Researcher: A serine at the tip of a helix, flanked by asparagine and isoleucine, marks our site on a bacterial carrier domain-containing protein. The binder is an antibody Fv.

Target: MTEQEIFAVLRRHLLDVLPELDESRIQLDRSMKDLGANSIDRMDVVIGVQDELGVNVPTSAMKDVHDLRSLVVALQAHS

Starting binder: VH: QVQLQQSGPELEKPGASVKISCKASGYTSTRYTTNWVKQSHGKSLEWIGLIRPDLGIISYNQKFRGKATLTVDKSSSTAYMDLLSLTSEDSAVYFCAREKSGDVQRIYWGSGTPVTVSS VL: DIELTQSPAIMSASPGEKVTMTCSASSSVWFVHWYQQKSGTSPKRWIYDTSDLASGVPGRFSGSGSGNSYSLTISSVEAEDDATYYCQQFVNFVGTFGSGTKVEIK

Predicted structure:
């Protein structure tokens, strides 16, 4: 899948978990924390995206994730 | 301002069960996570589990599977923990703690429910 | 399950000293939260997401780390910092606490 396709999936999961989130704020240079996702919210988004895409990102790779771009890259690298 | 009210102290016999409550005031949203934490006298914190009803998530520390059961009454904003088959090792203070979806830093703690299991 | 080991278990410090405590995970985690607990009270979230101070937490506190290794530092301790500090992680919705570091201020 392309990064654009993965980002579209990620955007939908973010809006599902944070329904009051302004969609215009969902930009690749933002982190989920910047968007207001607490630790449980972030875990739910990542697990939901992984389940939908059929990918598994190792926990050790998550240390390199600091924004939506790096998350999309990590998801693509393990797809 | 969110306040958590926990049920009062419990004194029980070995083999009994208790149900501890944790009621939130100030909000009726189901978009919060309730954590349960055990602390034996003079000991560290032990995480028991969490429940997030809007996402259908219930998660337990393996040590507490079969010991603790977590439920929520959404209409009253009350979380419950059942402790089964009590032994003296279950004597502790039990805390509930809540964090709300969309709030990155805040977690609200109850004052704790002491449980004493006589031998 | 992931284990979090905190070191030291107990430490003493005089006002004005710099103190550092560590939280070591048995396998990689995403981040840790830190809690301060004073005797006879409920814990308080002190640092969240490894390095962000909770509201009202003094600037002398800092957190750092990644992967398996995290730390909490107090740049210049004060008497009010006498407490036990716990780290916590949440990988796969399992919220493990560390063993705790008790800080005693002389």
């Amino acid at each position: 899948m392309t990064e654009q396709e993965i980002f579209a999936v990620l955007r939908r999961h973010l809006l599902d978990v944070l329904p009051e989130l302004d969609e215009s704020r969902i930009q690749l240079d933002r982190s989920m924390k910047d968007l207001g996702a607490n630790s449980i919210d972030r875990m739910d988004v990542v697990i939901g995206v992984q389940d939908e895409l059929g990918v598994n990102v190792p926990t050790s790779a998550m240390k390199d994730v600091h924004d939506l771009r790096s998350l999309v890259v990590a998801l693509q690298a393990h797809s | 301002q969110v306040q958590l009210q926990q049920s009062g102290p419990e004194l029980e016999k070995p083999g009994a069960s208790v149900k501890i409550s944790c009621k939130a005031s100030g909000y009726t949203s189901t978009r919060y996570t309730t954590n349960w934490v055990k602390q034996s006298h003079g000991k560290s914190l032990e995480w028991i589990g969490l429940i997030r009803p809007d996402l259908g998530i219930i998660s337990y520390n393996q040590k507490f599977r079969g010991k603790a059961t977590l439920t929520v009454d959404k209409s009253s904003s009350t979380a419950y923990m059942d402790l089964l088959s009590l032994t003296s090792e279950d004597s502790a203070v039990y805390f509930c703690a809540r964090e709300k979806s969309g709030d990155v830093q805040r977690i609200y703690w109850g004052s704790g429910t002491p449980v004493t299991v006589s031998s | 399950d992931i284990e979090l080991t905190q070191s030291p278990a107990i430490m003493s410090a005089s006002p004005g000293e710099k103190v550092t405590m560590t939280c070591s995970a048995s396998s990689s985690v995403w981040f840790v939260h830190w809690y301060q607990q004073k005797s006879g009270t409920s814990p308080k979230r002190w640092i969240y997401d490894t390095s962000d101070l909770a509201s009202g937490v003094p600037g002398r506190f800092s957190g750092s780390g990644s992967g398996n290794s995290y730390s909490l530092t107090i740049s210049s301790v004060e008497a009010e910092d006498d407490a036990t500090y716990y780290c916590q992680q949440f990988v796969n919705f399992v919220g493990t606490f560390g063993s705790g570091t008790k800080v005693e201020i002389k």

Modeller: Every structure and every effect on binding here comes from computation, not experiment. HC and LC mark the binder's heavy and light chains, each numbered sequentially, and unmarked residues are the target's. Each round modifies the reference, the best design so far.

Researcher: Is HC Leu55→Ile + LC His33→Lys harmful or helpful?

Modeller: Very harmful, the prediction says. HC Ile55 still rests against Asp44, and LC Lys33 hydrogen-bonds to Ser39 as the histidine does. Packing even grows elsewhere, so the contacts don't explain the loss.

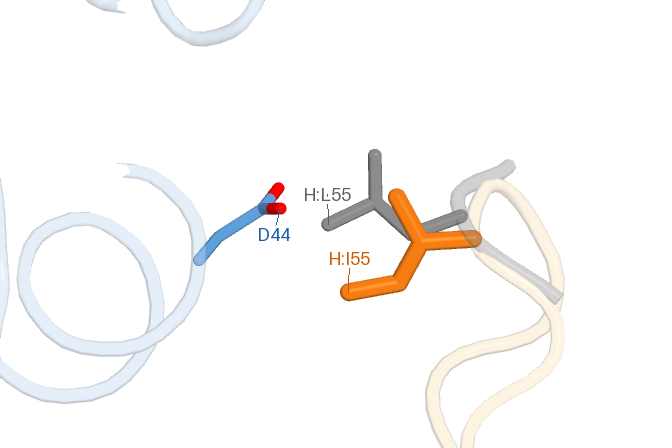
HC Leu55→Ile beside Asp44, with the old side chain gray, the new one orange and the target blue. Throughout, dashed lines are the polar contacts of just the one model drawn; a bond that most other predictions lack is treated as absent in the text.

Researcher: Does HC Lys100→Ile + LC Val91→Leu reduce binding?

Modeller: No, predicted binding increases, and this becomes the reference. HC position 100 bonds to Asn38 through its backbone with either side chain. LC Val91 only grazes Met43 and Thr59, whereas the longer leucine settles against Met43, though LC Ser28 leaves Ser60. The hydrophobic contact may help, but neither replacement is tested alone.

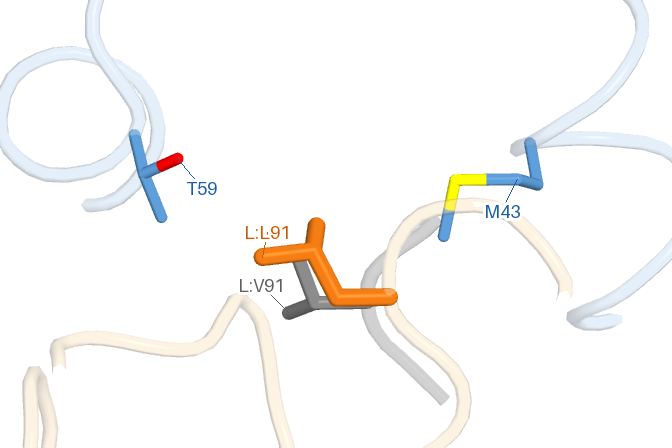
LC Val91→Leu near Met43 and Thr59.

Researcher: Does HC Glu99→Gln + LC Phe90→Thr reduce affinity?

Modeller: Yes, modelled affinity falls sharply. In the reference, HC Glu99 brushes Asn38, Ser39 and Ile40, while LC Phe90 lies against Ile40. The variant has no reliable pose, so losing the ring or the charge is only a possible cause.

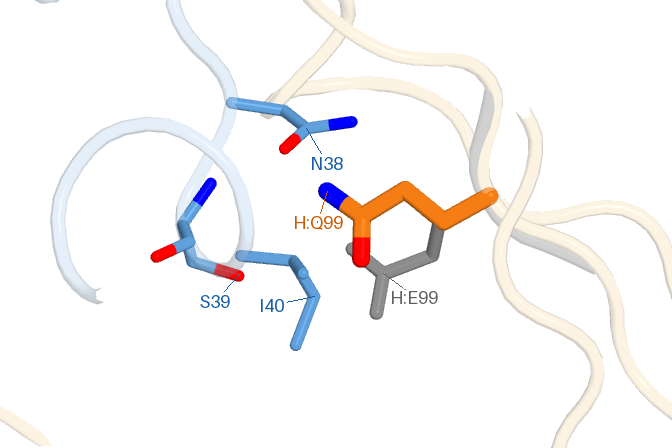
HC Glu99→Gln, laid onto the reference pose, near Asn38, Ser39 and Ile40.

Researcher: Classify HC Ser101→Glu + LC Ser28→Arg as affinity-enhancing, affinity-reducing or neutral.

Modeller: Strongly affinity-reducing, by prediction. HC Ser101 hydrogen-bonds to Asp41, and LC Ser28 touches Thr59. The new contacts are uncertain, but a glutamate beside Asp41 plausibly brings both crowding and repulsion.

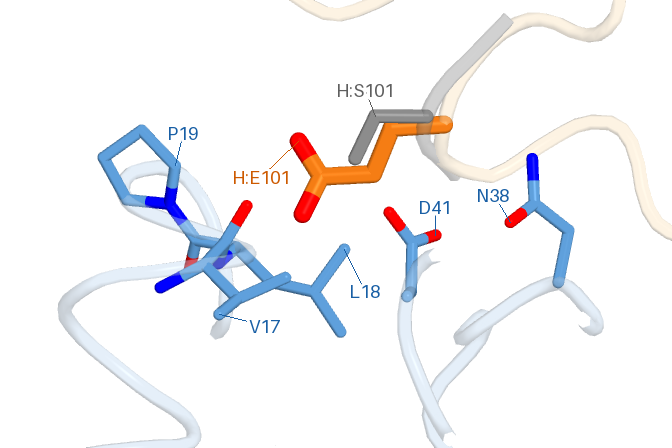
HC Ser101→Glu, overlaid on the reference pose, near Asn38 and Asp41.

Researcher: Suppose someone swaps in HC Leu55→Arg + HC Arg106→Ser. Is that an upgrade?

Modeller: Yes, a predicted upgrade, and both carry forward into the reference. HC Leu55 merely touches Asp44, while arginine offers the carboxylate a salt bridge. HC Gly102 loses a backbone bond to Gly36, and LC Phe93 leaves Ile40. The bridge is a likely contributor, though HC position 106, without lasting target contact either way, could act indirectly.

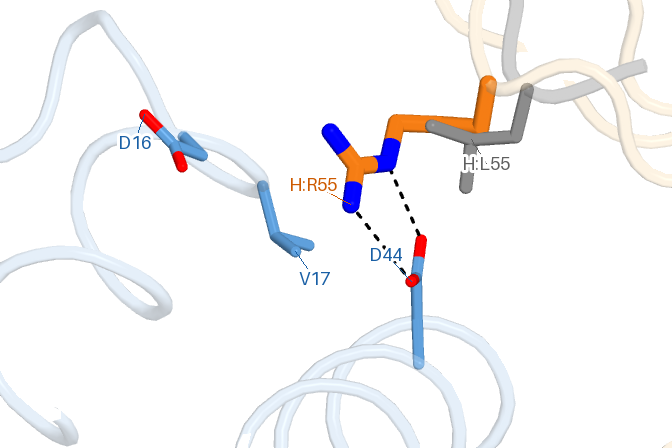
HC Leu55→Arg near Asp16, Val17 and Asp44.

Researcher: Does binding survive HC Gln105→Glu + LC Leu91→Val intact?

Modeller: Yes, essentially intact in the model, and the reference stays. Neither residue at HC position 105 steadily engages the target. LC Val91 loosens the contact with Met43 while LC Ser28 regains Ser60, suggesting the leucine is dispensable here.

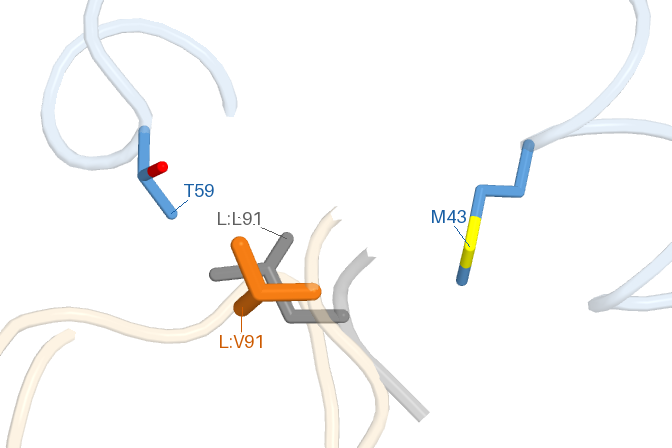
LC Leu91→Val near Met43 and Thr59.

Researcher: Is HC Val104→Trp + LC Phe93→Arg harmful or helpful?

Modeller: Harmful, as computed. The tryptophan keeps valine's contact with Lys33 and trades Gly36 for Asn38. LC Phe93 covers Met43, Asp44 and Ile47; arginine keeps Ile47 and salt-bridges Asp44, as HC Arg52 now does, but abandons Met43. Extra charge may add little where HC Arg55 already pairs with Asp44, though the tryptophan's bulk could also be responsible.

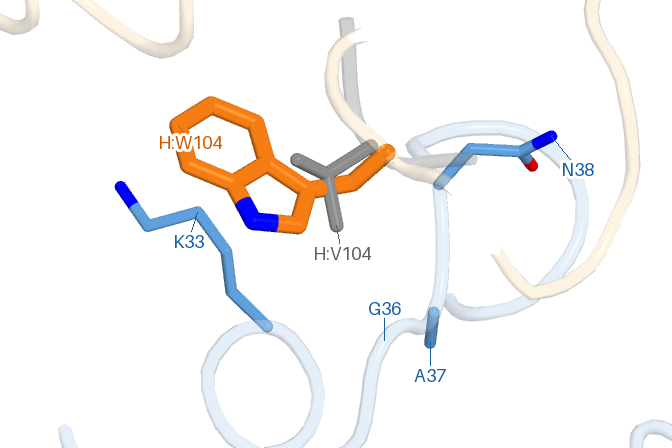
HC Val104→Trp near Lys33, Gly36, Ala37 and Asn38.

Researcher: Does HC Glu99→Arg + LC Leu91→Val reduce binding?

Modeller: Yes, predicted binding drops steeply. The reference sets HC Glu99 against Ile40 and LC Leu91 against Met43, but the variant cannot be placed with confidence. Since the valine is tolerated in an earlier round, suspicion falls on the arginine's size and reversed charge.

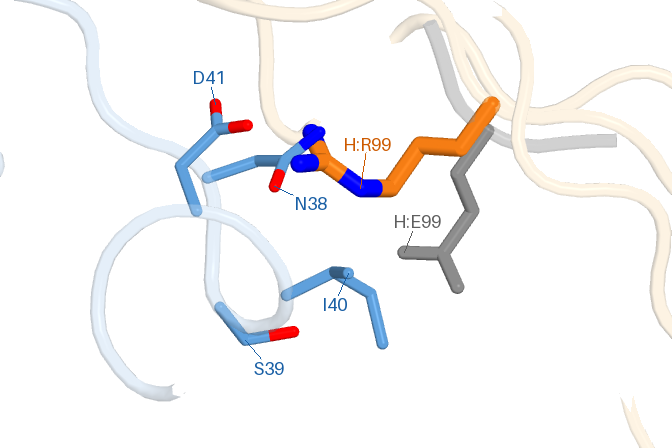
HC Glu99→Arg, laid onto the reference pose, near Asn38, Ser39, Ile40 and Asp41.

Researcher: Does HC Arg55→Asn + HC Ser101→Lys reduce affinity?

Modeller: Yes, expected affinity decreases greatly. The asparagine forfeits the bridge to Asp44. The lysine reaches Asp44 instead, but only leans on Asp41, where serine hydrogen-bonds. HC Arg52 also switches from Asp41 to Asp44, HC Arg31 loses its bond to Val17, and LC Leu91 leaves Met43. Bridging Asp44 apparently cannot make up for this disruption.

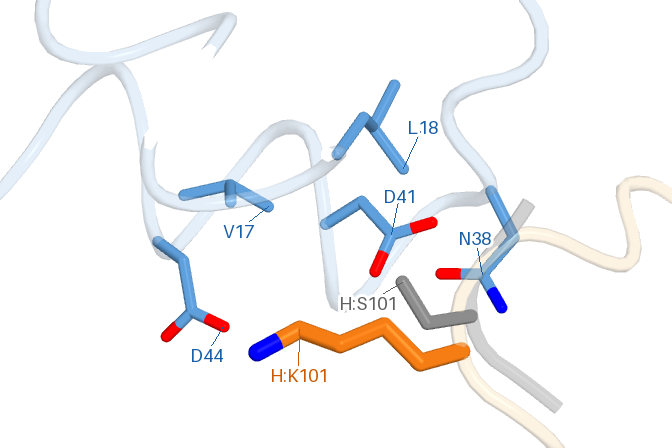
HC Ser101→Lys near Asn38, Asp41 and Asp44.

Researcher: How would you classify HC Ile100→Val + LC Phe93→Trp?

Modeller: Neutral for predicted affinity, so neither is kept. The backbone bond from HC position 100 to Asn38 persists. Tryptophan covers the same patch as phenylalanine plus Ile40, and LC Phe90 reaches Met43, with no evident net benefit.

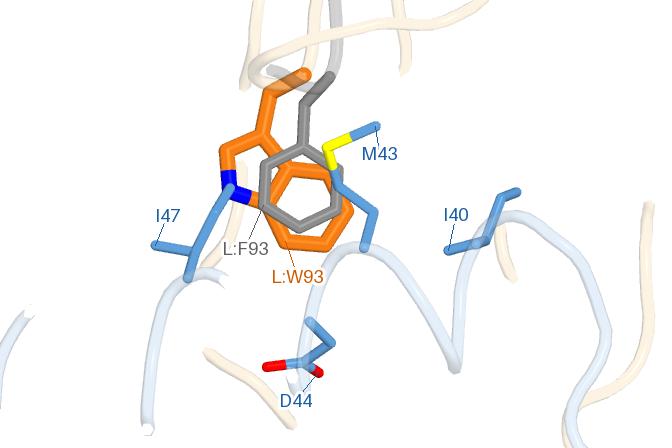
LC Phe93→Trp near Ile40, Met43, Asp44 and Ile47.

Researcher: Would HC Ile100→Lys + LC Phe93→Trp be an upgrade?

Modeller: No, the prediction is more of a wash. Tryptophan again adds Ile40 and LC Phe90 gains Met43, while LC Leu91 slips off Met43 and LC Asp49 sits less snugly against Lys33. HC Lys100 retains the Asn38 bond, suggesting that backbone matters more than side chain there.

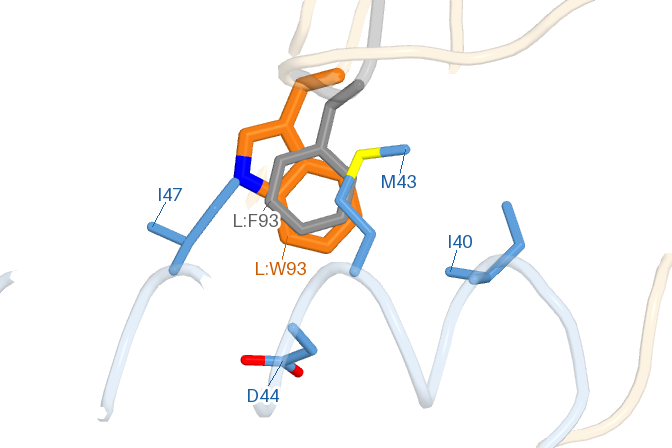
LC Phe93→Trp beside Ile40, Met43, Asp44 and Ile47.

Researcher: Does binding survive HC Val104→Arg + LC Phe93→Leu?

Modeller: Yes, computed binding holds, and the reference is unchanged. Arginine adds Ala37 and Asn38 to valine's contacts but brings positive charge near Lys33 and Arg42. Lys33 loses its bridges to LC Asp49 and LC Asp52, and HC Arg31 releases Val17. Leucine trades Asp44 for Ile40, HC Arg52 gains Ile40 and Asp44, and the HC Asp103 backbone bonds to Asn38. Gains and losses may cancel.

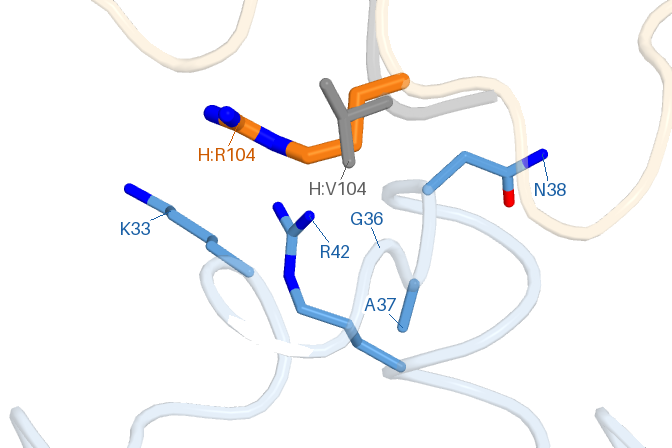
HC Val104→Arg near Lys33, Gly36, Ala37, Asn38 and Arg42.

Researcher: Is HC Gly102→Ile + LC His33→Thr harmful or helpful?

Modeller: Harmful, in the model. Isoleucine touches Leu18 and makes a backbone bond to Gly36, but lacks glycine's backbone bond to Asp41. The shorter threonine loses histidine's bond to Ser39. Added packing elsewhere seems unable to replace those polar links.

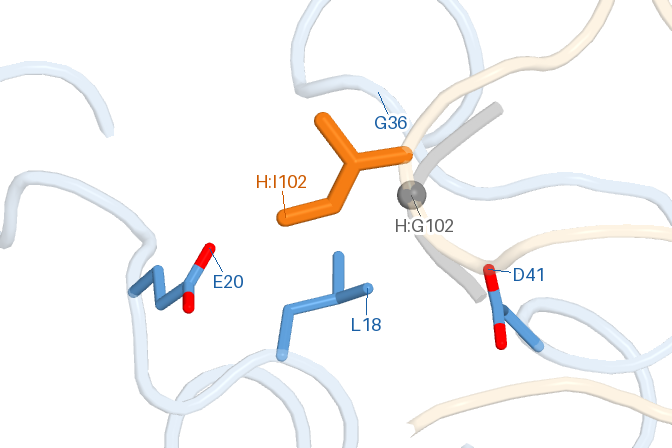
HC Gly102→Ile near Leu18, Glu20, Gly36 and Asp41.

Researcher: Does HC Val104→Thr + LC Ser28→Leu reduce binding?

Modeller: No, predicted binding holds, and the reference stands. Threonine keeps Gly36 but drops Lys33, while leucine adds Ser60 to serine's contact with Thr59. Both positions appear to allow some variation.

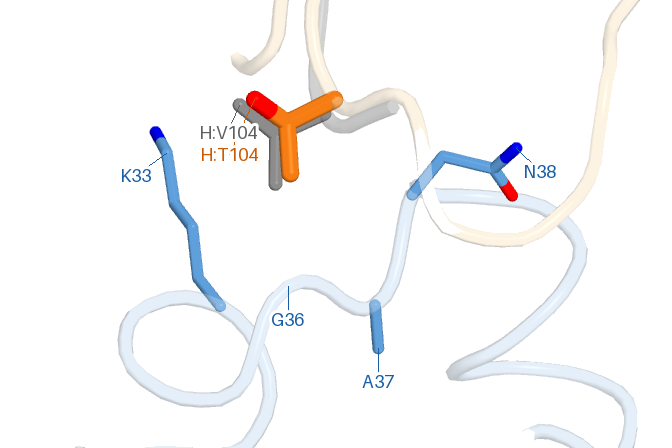
HC Val104→Thr near Lys33, Gly36, Ala37 and Asn38.

Researcher: Does HC Glu99→Asp + HC Gln105→Asp reduce affinity?

Modeller: No, modelled affinity seems steady. HC Asp99 exchanges contact with Ile40 for a hydrogen bond to Asn38, LC Phe93 picks up Ile40, and HC position 105 remains unengaged. Set beside the glutamine and arginine rounds, this suggests that negative charge matters at HC position 99.

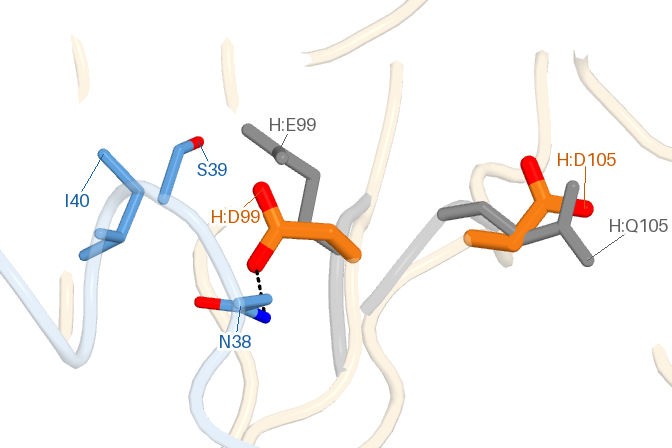
HC Glu99→Asp + HC Gln105→Asp, shown with Asn38, Ser39 and Ile40.

Researcher: Which design comes out best overall?

Modeller: The one carrying HC Leu55→Arg + HC Lys100→Ile + HC Arg106→Ser + LC Val91→Leu. It is predicted to bind far better than the start, with a confidently modelled interface.

Final binder: VH: QVQLQQSGPELEKPGASVKISCKASGYTSTRYTTNWVKQSHGKSLEWIGLIRPDRGIISYNQKFRGKATLTVDKSSSTAYMDLLSLTSEDSAVYFCAREISGDVQSIYWGSGTPVTVSS VL: DIELTQSPAIMSASPGEKVTMTCSASSSVWFVHWYQQKSGTSPKRWIYDTSDLASGVPGRFSGSGSGNSYSLTISSVEAEDDATYYCQQFLNFVGTFGSGTKVEIK

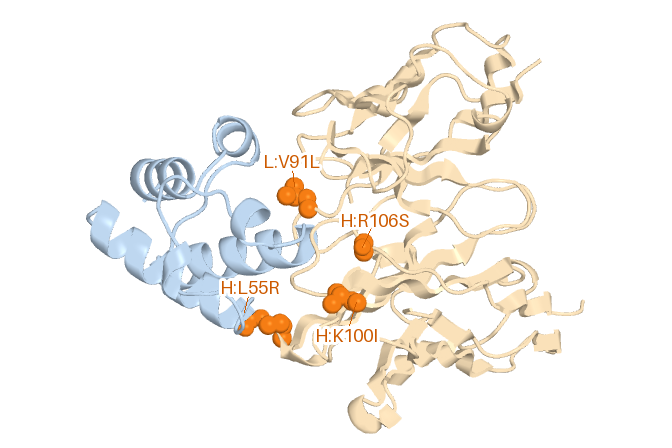
The final complex, with the target pale blue, the binder pale orange and the replaced side chains as orange spheres.

Researcher: What does this target want from a binder?

Modeller: Replacements come in pairs, so single-position preferences are inferences. The predictions favor separate partners for two aspartates: HC Arg52, a small HC Ser101 and the HC Gly102 backbone for Asp41, and HC Arg55 for Asp44. They also favor an acid at HC position 99 and LC His33 facing Ser39.

Hydrophobic side chains suit the nonpolar face: LC Phe90 on Ile40, and phenylalanine, tryptophan or leucine at LC position 93 over Met43 and Ile47. LC Trp30 covers Met43, Val46, Thr59 and Met62, while LC Asp49 and LC Asp52 pair with Lys33, although no round tests those three.

HC positions 100 and 105 look permissive. The predictions discourage large charged residues at HC position 101, removing the acid at HC position 99, and giving up bonds to Asp41 or Ser39 for extra packing.